Client: The target is a bacterial DUF306 domain-containing protein.

Target sequence: MAMGDQIGHDSGQVTGTRVLPPTEQGEARVEVSFESRGRLLDEDTVDMGTYVSVLGADGVLRGKGQGCTMSADGDTLLWEGAGTGRLLKDGATSFRGAIFYRTTSERFARLNGMAAMFEYDADASGKTESKIYEWK

Starting minibinder: SREEDFARLREIVRDLLELAQANENAPKVSSHMLGVLLLTISAAQVALRQTGIDDEELKELIRQLKRYYPAFAAAYARQQ

Here is the predicted structure of the unmutated complex.
């Protein structure tokens, strides 16, 4: 099983950072919001997402989030995602994981049955870059 | 050794806290970097209390924190 075609990309900015109640193990939980712009299935899109991140004692970032992607024509996609990540030496955090879309849009309808994979990076200044791949 | 790794982790936590406190009057560090700093300090403090962490996990956490430390220092230095 291999990563399939890239179906999307976007870039943007962290817009908020919040502290949540800790895990049962006492680990800090940090909620991060971002806004980005790009393309999905060859359509121009705007995305807003929010995820919760925890850095475990094992050195692994674990994140879970949700968001909304909108096309210029008003198509609306809801997504949920989860992944793991690492701290990078240049001050970035880098996540890889799965993302799942739901939509009533005919243009984006094939996303409803798709398991997709994402790559998401946030640099030290909060600039974000994401790529979305169809998992074939 | 495992004891040496815990001593190293405690030193990293101390250095991170000192770095954060040294810049308390220059609040230009982004909220994103402060969030990541919190995650790193918390992970280290949990590891210091956790009896079940294995040696490889502990070494990996230390390696990650040491690689990321220069980014914290650079972000805080730019506040001067």
């Amino acid at each position: 099983m291999a990563m399939g075609d890239q179906i999307g990309h976007d870039s943007g900015q962290v817009t908020g950072t919040r502290v949540l109640p800790p895990t049962e193990q006492g680990e800090a939980r940090v909620e991060v919001s971002f806004e980005s712009r790009g393309r999905l299935l060859d359509e121009d899109t705007v995305d807003m997402g929010t995820y919760v991140s925890v850095l475990g004692a094992d050195g692994v970032l674990r994140g879970k989030g949700q968001g909304c992607t909108m096309s210029a024509d008003g198509d609306t996609l809801l997504w949920e995602g989860a992944g793991t990540g690492r701290l990078l030496k240049d001050g970035a955090t880098s996540f890889r994981g799965a993302i799942f879309y739901r939509t009533t849009s005919e243009r984006f309808a094939r996303l409803n049955g798709m398991a997709a994979m994402f790559e998401y990076d946030a640099d030290a200044s909060g600039k974000t870059e994401s790529k979305i791949y169809e998992w074939k | 050794s495992r004891e040496e790794d815990f001593a190293r982790l405690r030193e990293i936590v101390r250095d991170l806290l000192e770095l954060a406190q040294a810049n308390e009057n220059a609040p230009k560090v982004s909220s994103h970097m402060l969030g990541v700093l919190l995650l790193t300090i918390s992970a280290a403090q949990v590891a210091l209390r956790q009896t079940g962490i294995d040696d490889e996990e502990l070494k990996e956490l230390i390696r990650q924190l040491k690689r990321y430390y220069p980014a914290f220092a650079a972000a805080y230095a730019r506040q001067q």

Consultant: Every structure and binding effect we discuss is a computational prediction, not a measurement.

Client: The first step makes Glu57Trp and Tyr68His in the binder. What happens?

Consultant: The pair is predicted to destabilize the complex. On helix 3, Glu57 sits against the target's like-charged Asp58, while Tyr68 rests on target Leu87 and Gly91 and hydrogen-bonds to the Gly91 backbone. Neither replacement holds a steady contact, and the binder shifts. The effects can't be separated, and the starting design remains the baseline.

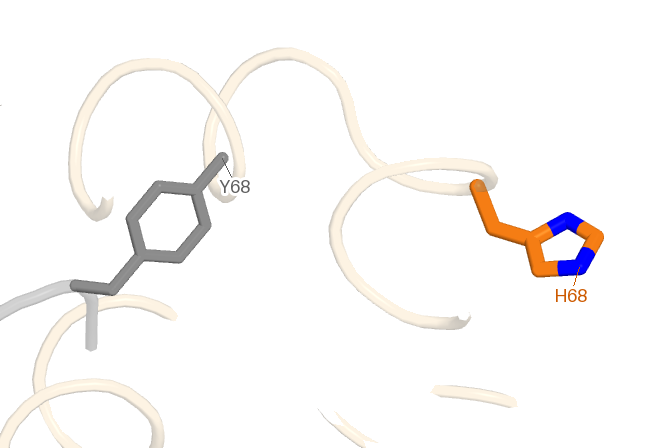
Tyr68His, with the old binder laid onto the new pose, the old side chain gray and the new orange; target residues, blue in close-ups, are too distant to appear here. Dashes in these pictures mark polar contacts in a single prediction; the text follows the consensus of the predictions, so the two can differ.

Client: What about Ser42Gln with Arg67Val?

Consultant: They are expected to reduce affinity sharply. Ser42, on helix 2, hydrogen-bonds to the backbone of target Ala28, and Arg67, on helix 3, lies against target Lys89. The variant has no reliable placement. Glutamine may be too long for serine's bond, but either mutation could be responsible.

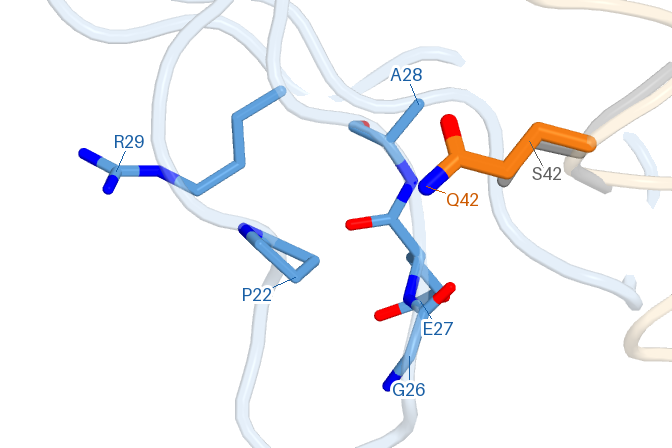
Ser42Gln laid onto the earlier pose, near target Glu27, Ala28 and Arg29.

Client: And Thr40Val with Glu60Trp?

Consultant: This variant underperforms in silico. In the baseline, Thr40 on helix 2 touches target Leu55, and Glu60 on helix 3 forms a salt bridge with target Arg86. Tryptophan cannot supply that charge, a plausible cost, though the new pose is uncertain.

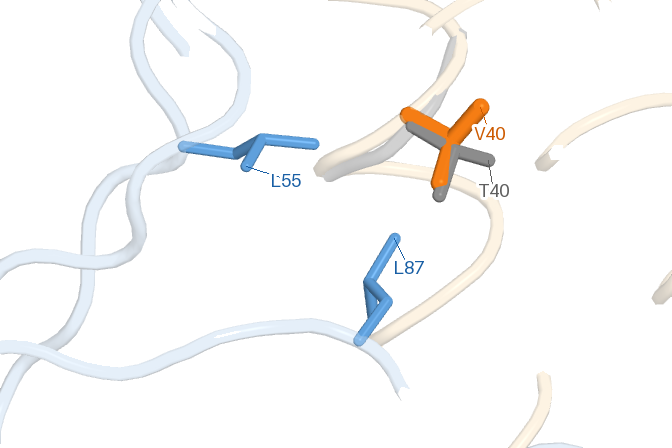
Thr40Val beside target Leu55 and Leu87.

Client: How does Met33Val do alone?

Consultant: It is predicted to be harmful. Met33 reaches from helix 2 to Ala124 in a target loop. Valine is shorter and its branching suits helices less well; either could matter, but there is no dependable pose to judge from.

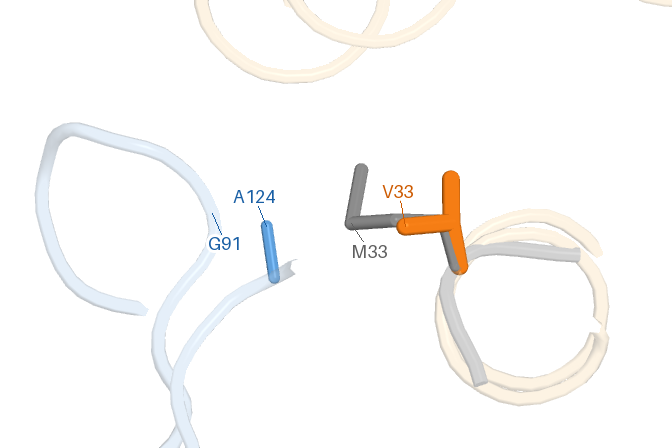
Met33Val with target Gly91 and Ala124.

Client: What does Leu39Val do?

Consultant: It is predicted to destabilize the complex severely. Leu39, on helix 2, nestles against the target's strand residues Val30, Ser53 and Val54. Valine is also hydrophobic, yet the binder no longer docks convincingly, suggesting that this patch needs leucine's reach.

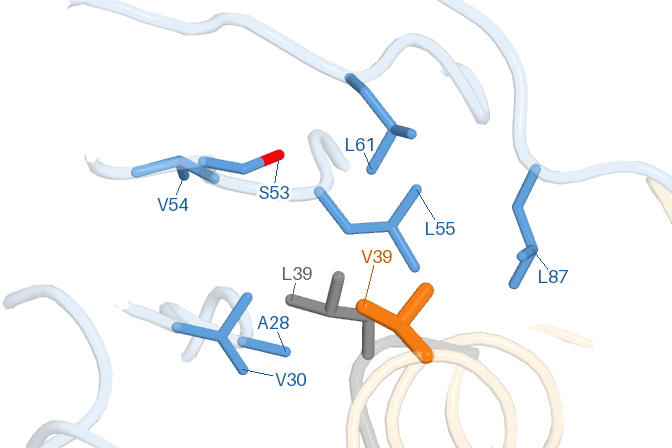
Leu39Val among target residues including Val30, Ser53 and Val54.

Client: And His32Phe?

Consultant: That is expected to reduce affinity greatly. His32, on helix 2, contacts target Val14 and Gly126 and hydrogen-bonds to the Asp123 backbone. Phenylalanine keeps a ring but cannot make that bond, which may contribute. Its own placement is unclear.

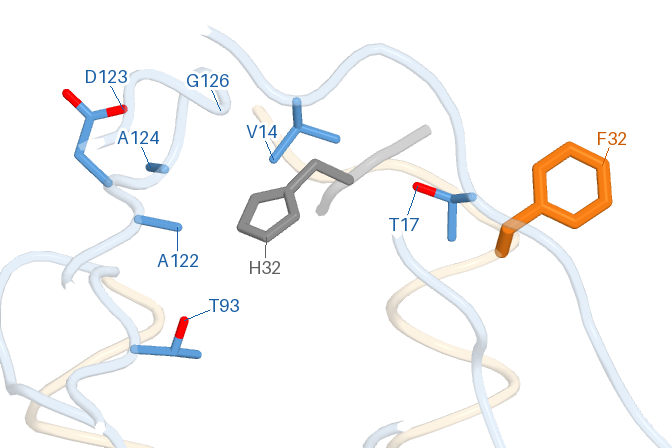
His32Phe laid onto the earlier pose, near target Val14, Asp123 and Gly126.

Client: How about Ala43Leu?

Consultant: It underperforms the baseline in silico. Ala43, on helix 2, touches target Leu55, and leucine extends to Gly56 and Ala57 too. But the binder shifts: helix 1 gains contacts while binder Leu61 leaves target Ala57. The extra bulk may displace the binder more than it fills a gap.

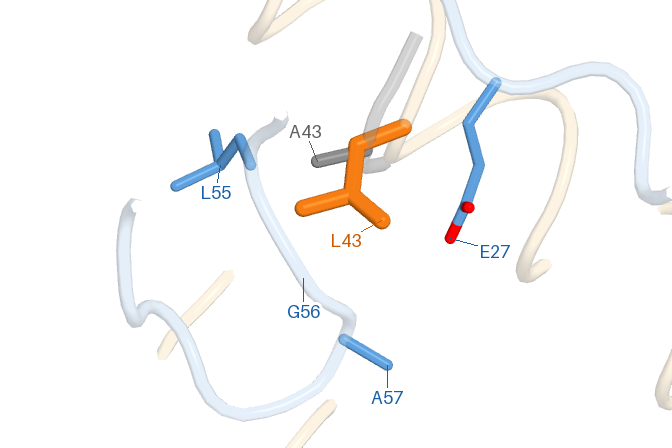
Ala43Leu with target Leu55, Gly56 and Ala57.

Client: What comes of Glu57Tyr?

Consultant: It is predicted to be harmless, with no real gain, so it isn't kept. The like-charge pairing with target Asp58 disappears, but tyrosine finds no lasting partner. In the shifted pose, binder Glu11 forms a salt bridge with target Lys89 as binder Arg67 leaves it. Gains and losses may cancel.

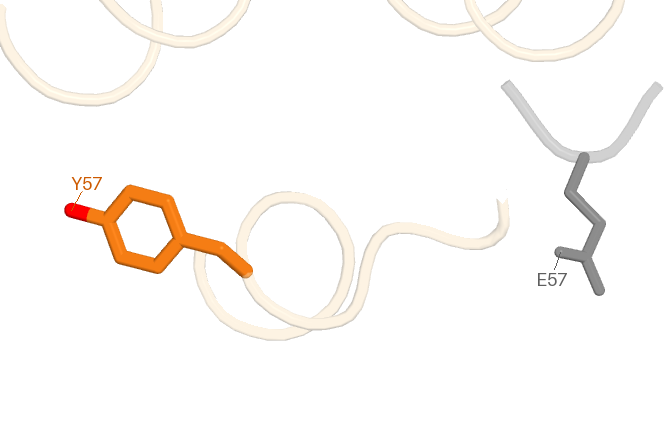
Glu57Tyr, with the old binder laid onto the new pose and no target residue near enough to draw.

Client: And Leu65Tyr together with Tyr68Phe?

Consultant: Affinity is expected to stay about the same, and the baseline stands. On helix 3, Leu65 only grazes target Leu87, while Tyr68 bonds to the target's Gly91 backbone. Neither new ring engages steadily, but the binder moves and its Arg8 bonds to the backbone of target Asp58, perhaps compensating.

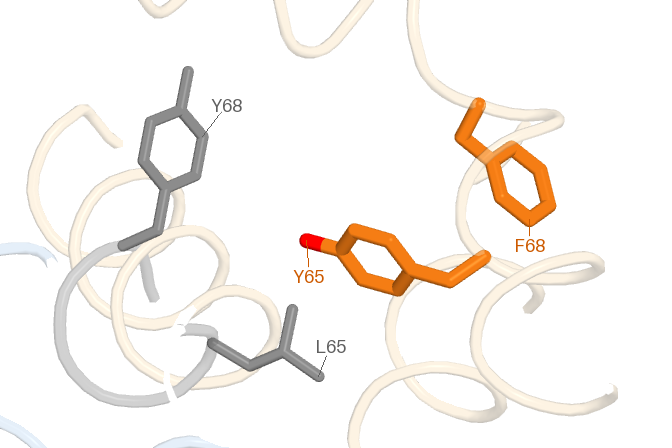
Leu65Tyr and Tyr68Phe, with the old binder laid onto the new pose and no target residue within drawing range.

Client: What about Thr40Met with Ala43Trp?

Consultant: Together they are predicted to be very harmful. Both original residues are small and sit against target Leu55. Enlarging them probably crowds that strand, in keeping with Ala43Leu, although no trustworthy pose confirms it.

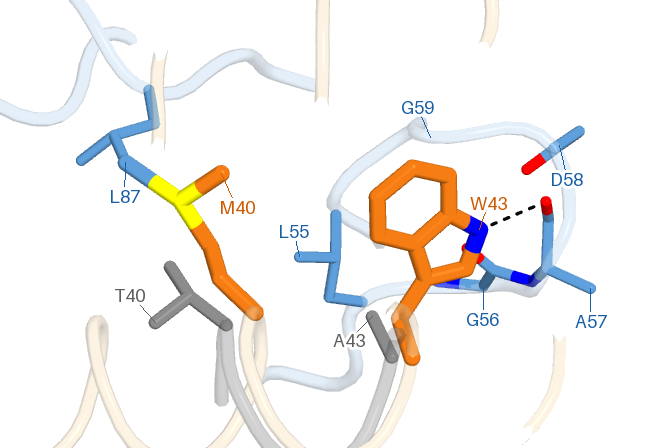
Thr40Met and Ala43Trp near target Leu55, Ala57 and Leu87.

Client: How do Val46Leu and Glu57Asp fare?

Consultant: They roughly match the baseline in silico and aren't carried forward. At position 46 on helix 2, leucine keeps valine's contact with target Glu27 and adds Gly26. Aspartate at 57 still puts a negative charge beside target Asp58, so the chemistry changes little.

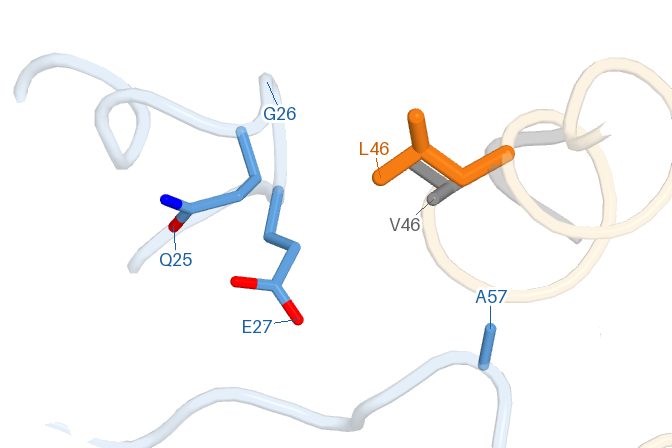
Val46Leu beside target Gln25, Gly26 and Glu27.

Client: What does His32Tyr give?

Consultant: It is predicted to destabilize the complex markedly, and the pose is unresolved. Tyrosine can hydrogen-bond, but its hydroxyl lies farther out than histidine's nitrogens, so it may be unable to reproduce the bond to target Asp123.

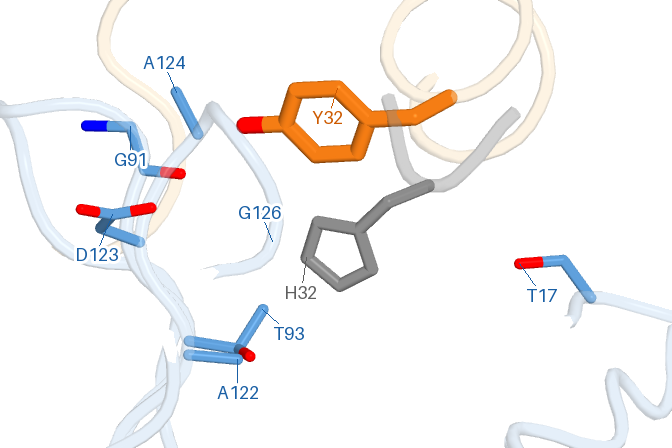
His32Tyr laid onto the earlier pose, near target Thr93, Asp123 and Ala124.

Client: And Gln64Glu?

Consultant: This mutation is expected to reduce affinity. Gln64, on helix 3, hydrogen-bonds to the backbone of target Leu87; glutamate instead rests against target Gly59. The side chains are similar in size, so losing the amide's hydrogen-bond donor or adding a charge is the likely cause.

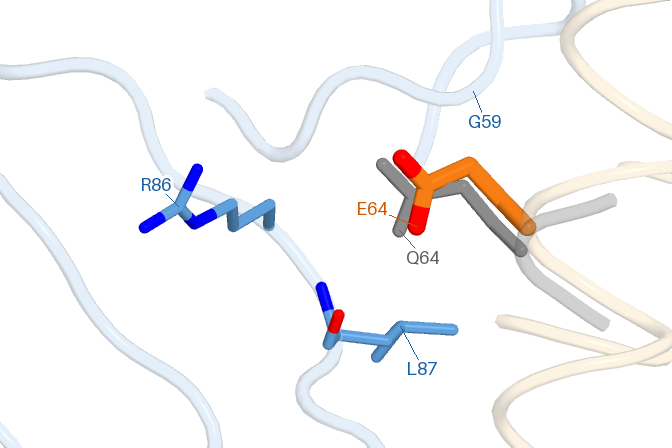
Gln64Glu with target Gly59, Arg86 and Leu87.

Client: What about His32Trp with Gly35Glu?

Consultant: The pair underperforms badly in silico, with no credible docking. Tryptophan puts a larger ring where histidine meets target Val14 and Asp123. Gly35, also on helix 2, just brushes target Thr17 and Val30, where a charged side chain may not fit. Either could do the damage.

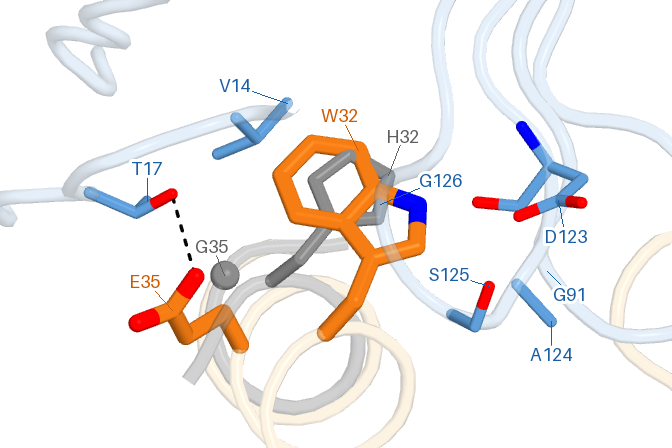
His32Trp and Gly35Glu near target Val14, Thr17 and Asp123.

Client: How about Leu16Gln with His32Gln?

Consultant: They are expected to enhance affinity greatly, and the variant becomes the baseline. Leu16, on helix 1, has no steady partner, whereas Gln16 lies against target Leu87 and hydrogen-bonds to the Leu88 backbone. Gln32 trades histidine's contacts for a hydrogen bond to target Thr93 and packing against Ala124.

The binder also shifts, bringing its Asp5, Arg8 and Leu9 onto target Asp58, Gly59 and Ala57, respectively, and taking its Glu57 away from Asp58. Flexible amides seem to suit the polar groups along these target strands, but this step can't divide the credit between the mutations.

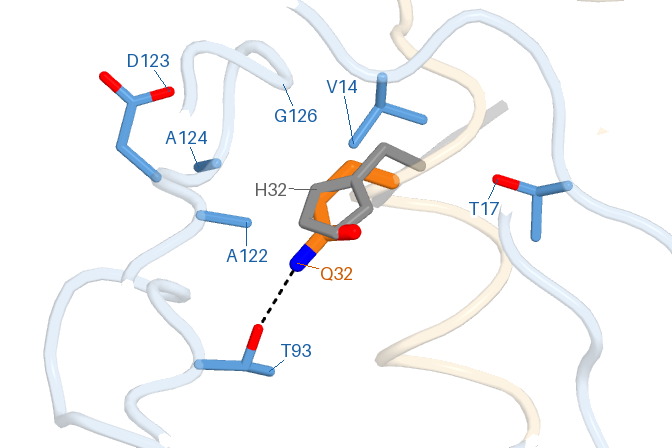
His32Gln with target Thr93, Asp123 and Ala124.

Client: What does Ala47Leu do on that baseline?

Consultant: It is predicted to stabilize the complex and is carried forward. Position 47, on helix 2, touches target Ala57 before and after; leucine probably covers that small nonpolar side chain more fully. Binder Leu39 also regains target Ser53, while binder Leu9 loses Ala57.

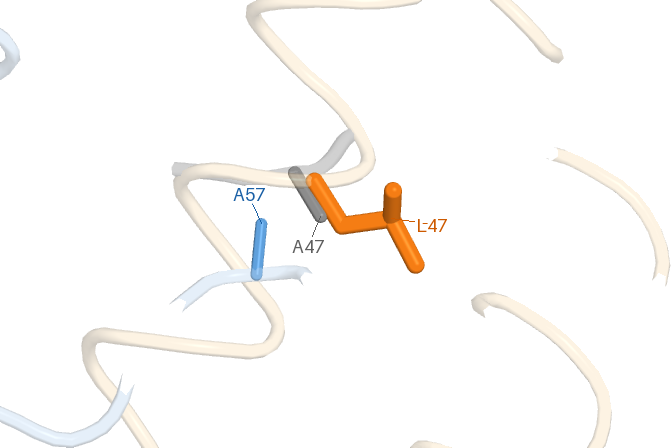
Ala47Leu beside target Ala57.

Client: And Gln16Met?

Consultant: It is predicted to be highly harmful, so glutamine stays. Methionine keeps neither the contact with target Leu87 nor the bond to Leu88. Despite new contacts on helix 2, binder Asp5, Ile12 and Asp15 lose their hold on target Asp58, Gly59 and Lys89. This suggests that the Gln16 amide anchors helix 1.

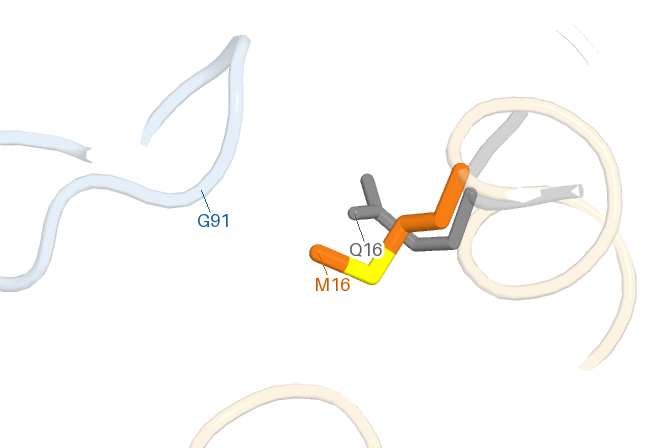
Gln16Met, with the old binder laid onto the new pose, and target Gly91.

Client: Which design comes out best overall?

Consultant: The one carrying Leu16Gln, His32Gln and Ala47Leu. It far outperforms the start in silico, and its interface is predicted with confidence.

Final sequence: SREEDFARLREIVRDQLELAQANENAPKVSSQMLGVLLLTISAAQVLLRQTGIDDEELKELIRQLKRYYPAFAAAYARQQ

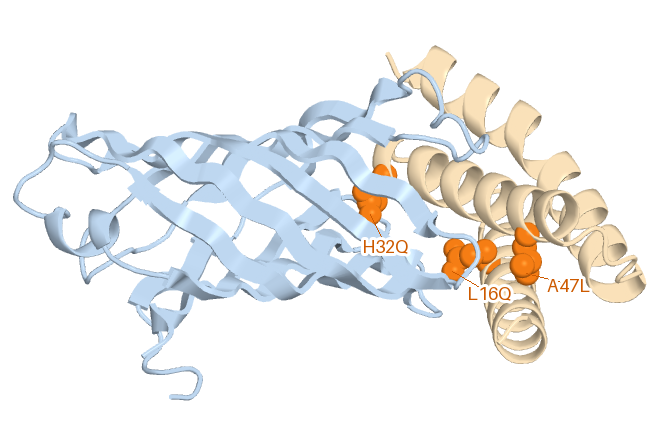
The final complex, with the target pale blue, the binder pale orange, and Leu16Gln, His32Gln and Ala47Leu as orange spheres.

Client: So what does this target want from a binder?

Consultant: The predictions favor an interface carried by helices 1 and 2, with hydrogen bonds around a nonpolar middle. They favor glutamine at binder position 16, for the backbone of target Leu88, together with glutamine at 32, for target Thr93. Binder Arg8, Ser30 and Ser42 add bonds to the target backbone, and Ser31 bonds to target Thr17, though none is tested alone. For packing, they favor leucine at 39 against target Val30, Ser53 and Val54, leucine at 47 against Ala57, and a small residue at 43 against Leu55.

They disfavor methionine at 16 and, at least in the starting design, phenylalanine or tyrosine at 32, valine at 33 or 39, bulk at 43 and glutamate at 64. Added hydrophobic bulk is predicted to be helpful only at 47, so it is a doubtful trade wherever a polar side chain already bonds to the target.